The target is D,D-heptose 1,7-bisphosphate phosphatase.

Target sequence: MKKAIFLDRDGTINVEKDYLYRIEDFVFEDGVIEGLKILKELGYIFIVVTNQSGIARGYYTEKDVEVLNLHIQEILAKEGICIEKFYYCPHHAEKGIGKYKVECNCRKPKTGMLDSGVEEFDIDREASYMVGDNISDLQAGINAGMKPILVTTGHGANHLDEAMKLNAKIYPSLYDFAMALKIKK

Starting minibinder: QRLTREYRRAFTEVFKHALEQLEEGEMTPEEADEFLDREYDRLPRQFARELRAADAAGGRGRRRRRRRRR

Here is the predicted structure of the unmutated complex.
């Protein structure tokens, strides 16, 4: 079995810009590429799991999300980093339009995207982390049997008290989590 | 904003201190790990307290806002 870092996208990998879908608006959070290199050296593979309710709300399309995710992968590949897969949830039970207005199993804090990654890549849940900037990330990680990590980039500073109640470790960024994990080894 | 920068700076300084102490032989790897565990538990708690204090001081002109979901 493999150990993985499951990653939220917006506010963890990239600067949060609310319903970000255009390549020209995409900016990595500081130190993310360096942090991913550290985590790769420690033996982790990477899987992205992202709620994309902008699709459900009609603000952008699944294709827009796939194009942006490919852009991210291409940049990371030049740095020697591979995301095994980008999972996204296009649904919202209340705010969705048409086929996207559904109660699904994939929208975090539900575990559908994480479970798919575990099955597809033979992941050791207990050796793996879920890293994100929102309570839904932490709860999805816990529900999937993984270790929850809050980063205070994006929306994370709004969730400090709740994250502590969930026994999630808290770091200023993905880079800071990676550095802390490195020193423990 | 100011509190976020101070939190990140404090986190960086704690890490840097541990590395310097390891390099100088003033800490063992075990001592550095224990020091970081203590500080990485303490710093977010302090940040949360400071954020709550700042919200209380500045909340006279503010209203609660519904959080957006992604």
């Amino acid at each position: 079995m493999k150990k993985a870092i499951f990653l939220d996208r917006d506010g963890t990998i990239n600067v949060e810009k609310d319903y970000l879908y255009r390549i020209e608006d995409f900016v990595f959070e500081d130190g993310v590429i360096e942090g991913l290199k550290i985590l790769k050296e420690l033996g982790y593979i990477f899987i992205v799991v992202t709620n994309q309710s902008g699709i459900a709300r009609g603000y952008y399309t699944e294709k827009d999300v796939e194009v942006l995710n490919l852009h991210i992968q291409e940049i990371l590949a030049k740095e020697g980093i591979c995301i095994e897969k980008f999972y996204y949830c296009p649904h919202h039970a209340e705010k969705g339009i048409g086929k996207y207005k559904v109660e699904c199993n994939c929208r975090k804090p539900k575990t559908g995207m994480l479970d798919s990654g575990v099955e597809e890549f033979d992941i050791d849940r207990e050796a793996s982390y879920m890293v994100g900037d929102n309570i839904s990330d932490l709860q999805a990680g816990i529900n999937a049997g993984m270790k929850p990590i809050l980063v205070t980039t994006g929306h994370g500073a709004n969730h400090l008290d709740e994250a502590m109640k969930l026994n999630a470790k808290i770091y200023p960024s993905l880079y800071d989590f990676a550095m802390a994990l490195k020193i423990k080894k | 904003q100011r509190l976020t920068r101070e939190y990140r700076r404090a986190f960086t300084e704690v890490f840097k201190h541990a590395l310097e102490q390891l390099e100088e032989g003033e800490m063992t790897p075990e001592e550095a790990d224990e020091f970081l565990d203590r500080e990485y538990d303490r710093l977010p708690r302090q940040f949360a307290r400071e954020l709550r204090a700042a919200d209380a001081a500045g909340g006279r002109g503010r209203r609660r806002r519904r959080r957006r979901r992604r």

All structures and outcomes here are computed predictions, not measurements, and real binding may differ.

## Round 1: Arg45Phe

With Arg45Phe, in the binder's second helix, computed binding goes down. Both side chains lie against the target's Met164, so the ring finds no new partner, and the contacts don't explain the drop. The starting design remains the template, the best design so far and the base for the next swaps.

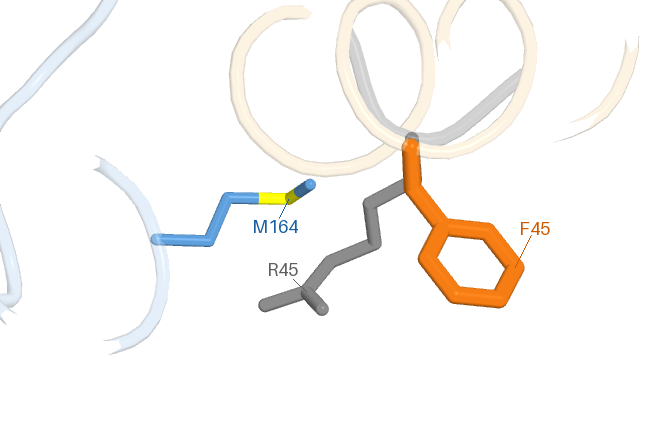
Arg45Phe beside Met164, with the old side chain in gray, the new one in orange and the target in blue. Dashes in these pictures mark polar contacts in a single prediction; the text goes by what most predictions agree on, which may be fewer bonds.

## Round 2: Pro44Met, Arg52Gln, Arg70Tyr

Pro44Met, Arg52Gln and Arg70Tyr together score below the template. On helix 2, Met44 keeps proline's contact with target Ile170, but neutral Gln52 loses the salt bridge to target Asp161. At the tip of the binder's tail, Tyr70 gives up arginine's bridges to the target's Asp8, Asp10, Glu16 and Asp133. The binder also shifts, loosening helix 1. Lost charge pairing may contribute, but no swap is isolated.

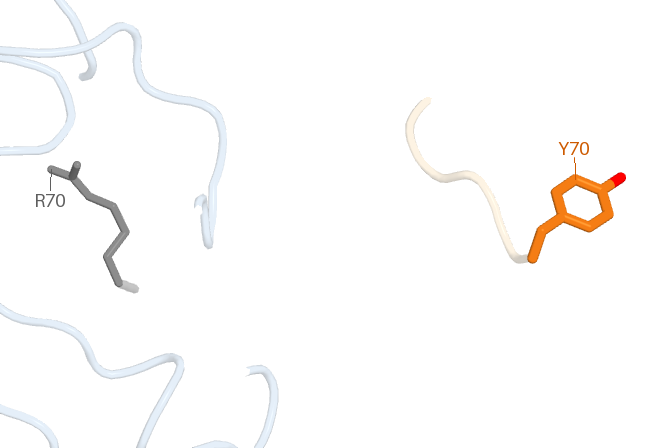
Arg70Tyr, with the old binder laid onto the new pose and no target residue near enough to draw.

## Round 3: Phe11Lys

Phe11Lys, in helix 1, is predicted to be severely damaging. Phenylalanine rests against the target's Tyr171, Pro172 and Asp176, whereas with lysine the binder cannot be placed reliably at all. Although Asp176 offers an opposite charge, this spot probably needs a broad nonpolar face against the tyrosine and proline rings.

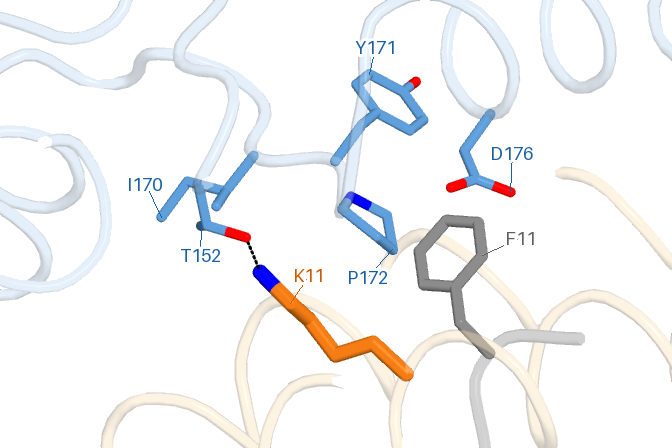
Phe11Lys among target Thr152, Ile170, Tyr171, Pro172 and Asp176.

## Round 4: Asp33Ser, Asp37Ser, Tyr40Met

The helix 2 swaps Asp33Ser, Asp37Ser and Tyr40Met are predicted to be tolerated, with no gain, so the template stays. The serines lose the aspartates' salt bridges to target Lys184, while Met40 takes over tyrosine's contacts with target Tyr171 and Ala180. The bridges look dispensable, though a new contact between binder Phe15 and Ala180 could mask a cost.

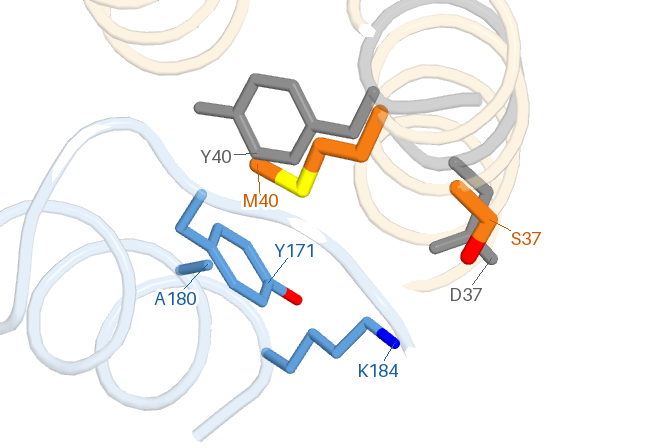
Tyr40Met and Asp37Ser with target Tyr171, Ala180 and Lys184.

## Round 5: Leu36Asn

Leu36Asn leaves predicted affinity about the same and is not kept. Leucine on helix 2 leans on target Ile183, which the polar asparagine only grazes. Meanwhile binder Arg8 gains a salt bridge to target Asp176, possibly offsetting the loss.

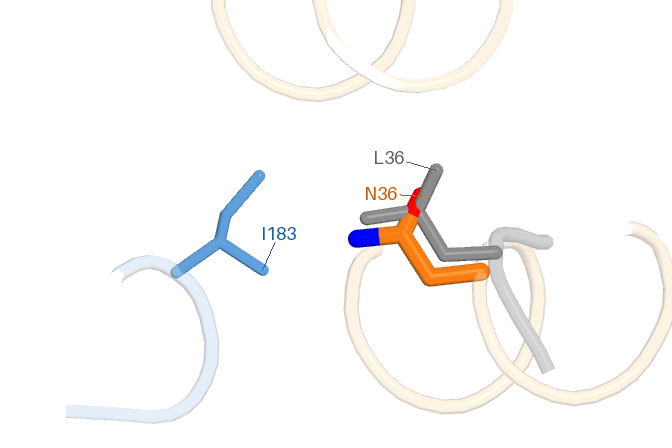
Leu36Asn next to target Ile183.

## Round 6: Arg8Lys, Tyr40Gln, Pro44Leu

Predicted affinity increases with Arg8Lys, Tyr40Gln and Pro44Leu, and this design becomes the template. On helix 1, Lys8 keeps arginine's contact with target Pro172 and adds a hydrogen bond to Ser173 and a salt bridge to Asp176. Leu44 reaches beyond target Ile170 to the nonpolar Leu160 and Met164, while Gln40 loses tyrosine's hold on the target. Either set of new contacts could account for the gain.

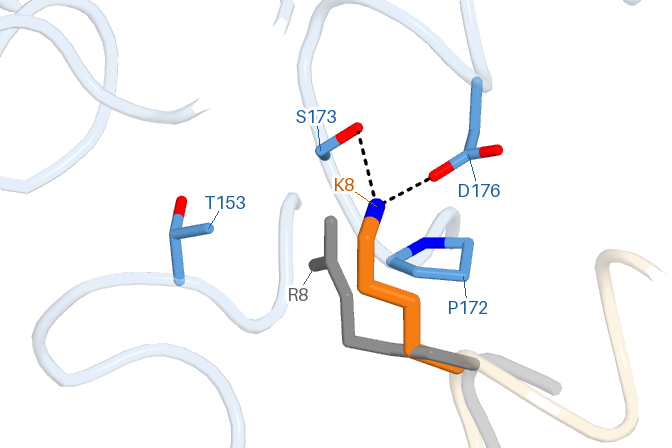
Arg8Lys with target Thr153, Pro172, Ser173 and Asp176.

## Round 7: Leu44Asn, Arg45Leu, Phe47Trp

Combining Leu44Asn, Arg45Leu and Phe47Trp on helix 2 is predicted to destabilize the complex. Asn44 hydrogen-bonds to the backbone of target Ile170 but lets go of Leu160 and Met164, although Leu45 now meets that methionine. Trp47 keeps target Ala157 and Leu160 but loses Thr152, and binder Lys8 and Phe11 both lose target Asp176. The cost may therefore be spread over both helices.

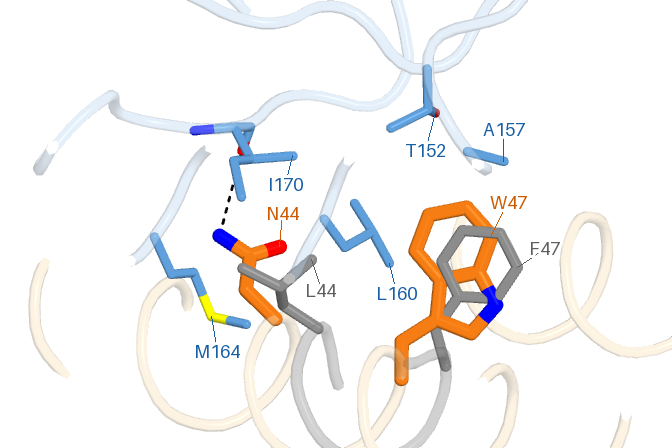
Leu44Asn and Phe47Trp with target Thr152, Ala157, Leu160, Met164 and Ile170.

## Round 8: Ala32Thr

Ala32Thr scores above the template and is carried forward. Alanine at this helix 2 position has no steady partner, and the larger threonine just brushes target Ile183. Far away, binder Arg70 gains salt bridges to target Asp8 and Asp133. So light a local touch hardly explains the improvement.

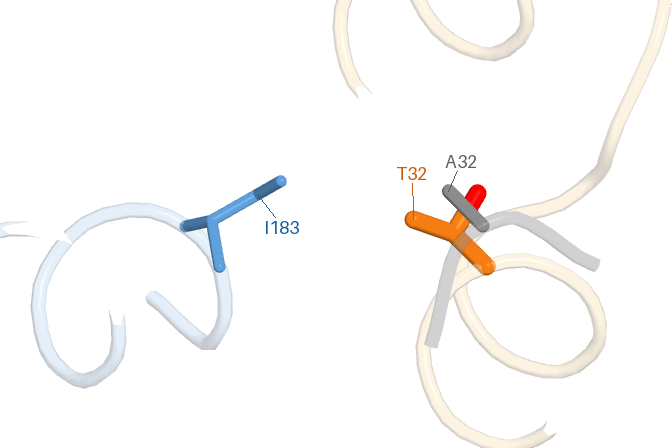
Ala32Thr near target Ile183.

## Round 9: Leu44Ala

Computed binding goes up with Leu44Ala, which joins the template. Alanine keeps target Ile170 but gives up Leu160 and Met164. Elsewhere, binder Tyr7 settles against target Thr152 and Tyr171, and binder Asp33 against target Lys184. A small side chain may let the helices seat better, and leucine's extra reach is apparently unnecessary.

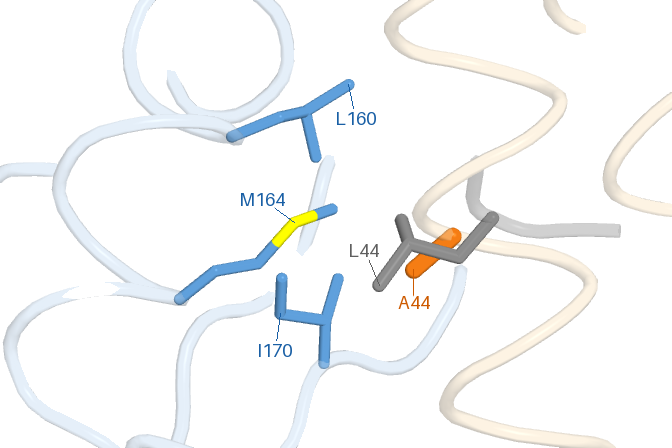
Leu44Ala with target Leu160, Met164 and Ile170.

## Round 10: Phe11Tyr, Phe15Val, Gln40His

Predicted affinity decreases when Phe11Tyr, Phe15Val and Gln40His come together. Tyr11 keeps phenylalanine's partners, but the short Val15 on helix 1 loses target Met179 and scarcely reaches Ile183. His40 preserves the hydrogen bond that glutamine by now makes to the backbone of target Ile170, yet loses Tyr171, and the binder shifts. Thinner nonpolar contact at position 15 is a plausible cause, though it is not tested alone.

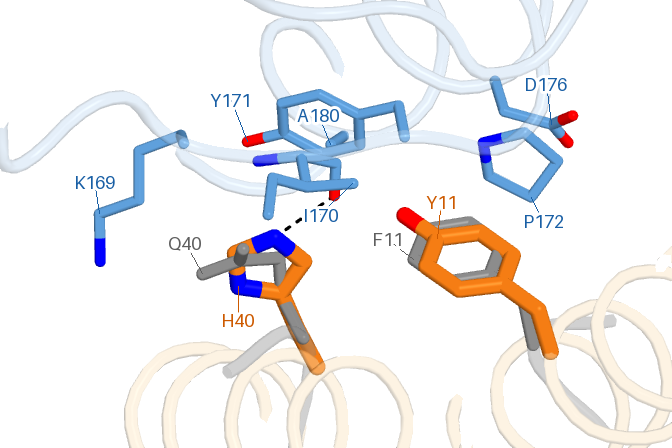
Phe11Tyr and Gln40His with target Lys169, Ile170, Tyr171, Pro172, Asp176 and Ala180.

## Round 11: Arg63Leu

Arg63Leu scores about level with the template and is not adopted. Neither residue at this tail position holds on to the target, and a new contact between binder Arg67 and target His155 brings no evident benefit.

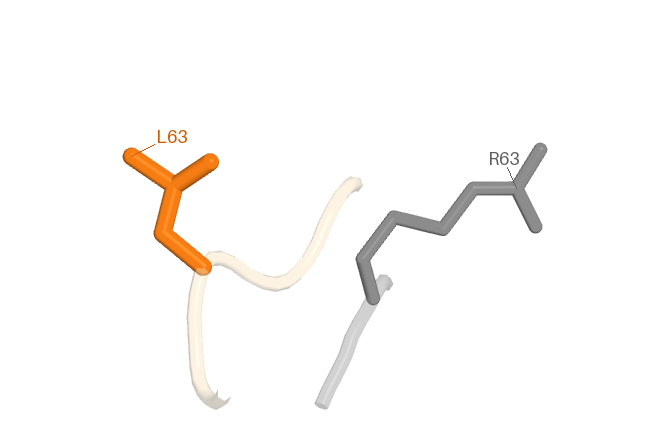
Arg63Leu, with the old binder overlaid on the new pose and no target residue within drawing range.

## Round 12: Thr4Phe, Phe15Leu, Phe47Tyr

The set Thr4Phe, Phe15Leu and Phe47Tyr is predicted to be advantageous and gives the new template. Near the start of helix 1, Phe4 reaches target Pro172, where threonine had no stable contact. Leu15 keeps target Met179 and Ile183 and adds Ala180, while Tyr47 retains phenylalanine's partners. Binder Leu36 and Asp37 also engage target Lys184. Wider nonpolar coverage by helix 1 is a reasonable reading, but Phe4 and Leu15 cannot be judged separately.

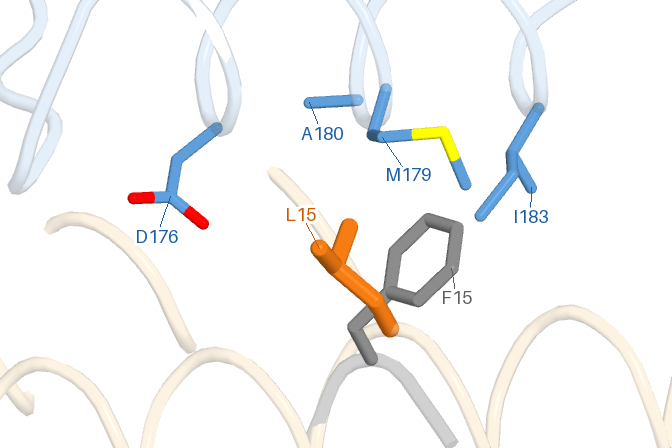
Phe15Leu with target Asp176, Met179, Ala180 and Ile183.

## Round 13: Tyr47Phe

The reversal Tyr47Phe leaves computed binding essentially unchanged, and the template keeps tyrosine. Either ring covers target Thr152, Ala157 and Leu160. The hydroxyl seems to add little, which points to positions 4 and 15, singly or together, for the previous gain.

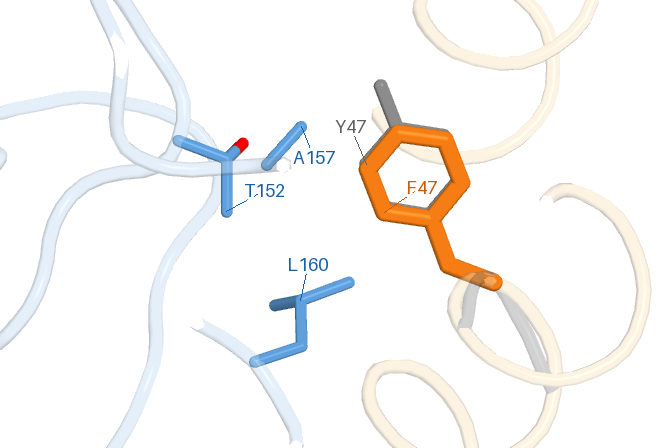
Tyr47Phe against target Thr152, Ala157 and Leu160.

## Round 14: Tyr7Leu, Leu15Val, Ala48Ile

With Tyr7Leu, Leu15Val and Ala48Ile, predicted affinity decreases sharply. Leu7 loses the ring's contacts with target Thr152, Tyr171 and Pro172, and Val15 leaves Met179 and Ala180, only skimming Ile183. On helix 2, Ile48 adds target Met164 to alanine's contact with Leu160, but the binder moves and its Lys8 salt bridge breaks. The weakened helix 1 face is the likely cause. Both designs with Val15 fall below their templates, though each carries other swaps.

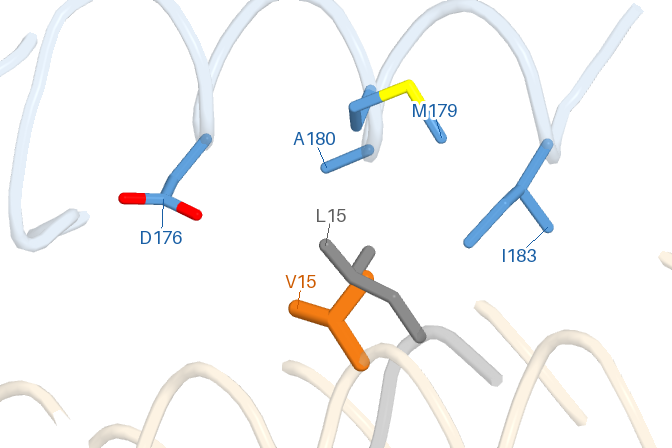
Leu15Val with target Asp176, Met179, Ala180 and Ile183.

## Round 15: Tyr7Phe, Leu22Ile, Leu36Phe

Tyr7Phe, Leu22Ile and Leu36Phe score far below the template. Phe7 still meets target Thr152, Tyr171 and Pro172, position 22 stays at the fringe of Ile183, and Phe36 keeps target Ile183 and Lys184. Binder Asp37 loses its bridge to Lys184, but that loss was tolerated in round 4. The contacts don't account for so large a fall; the missing hydroxyl at 7 and extra bulk at 36 are only possibilities.

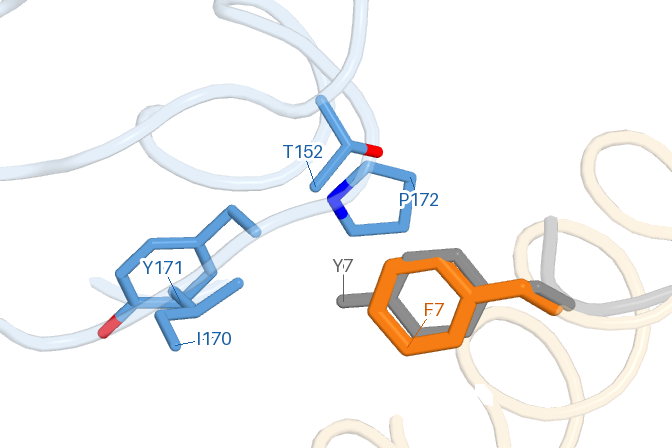
Tyr7Phe with target Thr152, Ile170, Tyr171 and Pro172.

## The final design

The best design comes from round 12 and scores far above the start, with a confidently predicted interface. It carries Thr4Phe, Arg8Lys, Phe15Leu, Ala32Thr, Tyr40Gln, Pro44Ala and Phe47Tyr.

Final sequence: QRLFREYKRAFTEVLKHALEQLEEGEMTPEETDEFLDREQDRLARQYARELRAADAAGGRGRRRRRRRRR

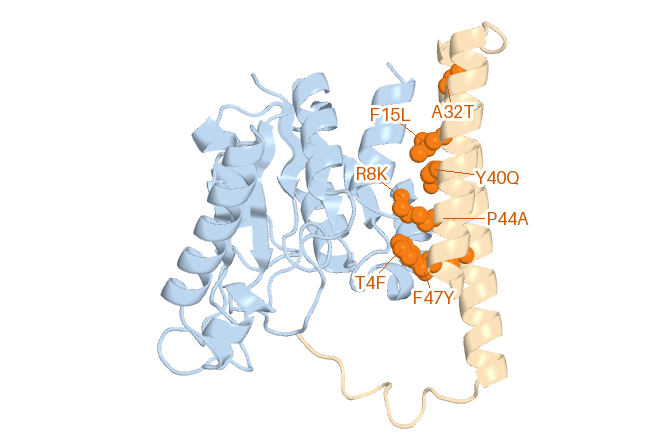
The final complex, with the target in pale blue, the binder in pale orange and side chains that differ from the start as orange spheres.

## What this target wants

The predictions favor a largely nonpolar face on binder helix 1. Aromatic rings at 4, 7 and 11 gather around target Pro172, with the latter two also meeting Tyr171, and Lys8 pairs with target Asp176. Leucine at 15 covers the target's Met179, Ala180 and Ile183. Of these, Phe11 has the most direct support, since the others changed only in groups.

On helix 2, they favor alanine over leucine at 44, against target Ile170, and threonine over alanine at 32. Phenylalanine or tyrosine at 47 serves equally over target Thr152, Ala157 and Leu160. In the best model, binder Gln40 bonds to the backbone of target Ile170, and binder Arg52 pairs with target Asp161. Bridges to target Lys184 appear less important, and the arginine tail's contacts come and go.

The predictions argue most clearly against lysine at 11, and also against phenylalanine at 45. Grouped swaps suggest caution with valine at 15, with replacing Tyr7, and with stacking conservative-looking changes, which can keep their contacts while computed binding goes down steeply.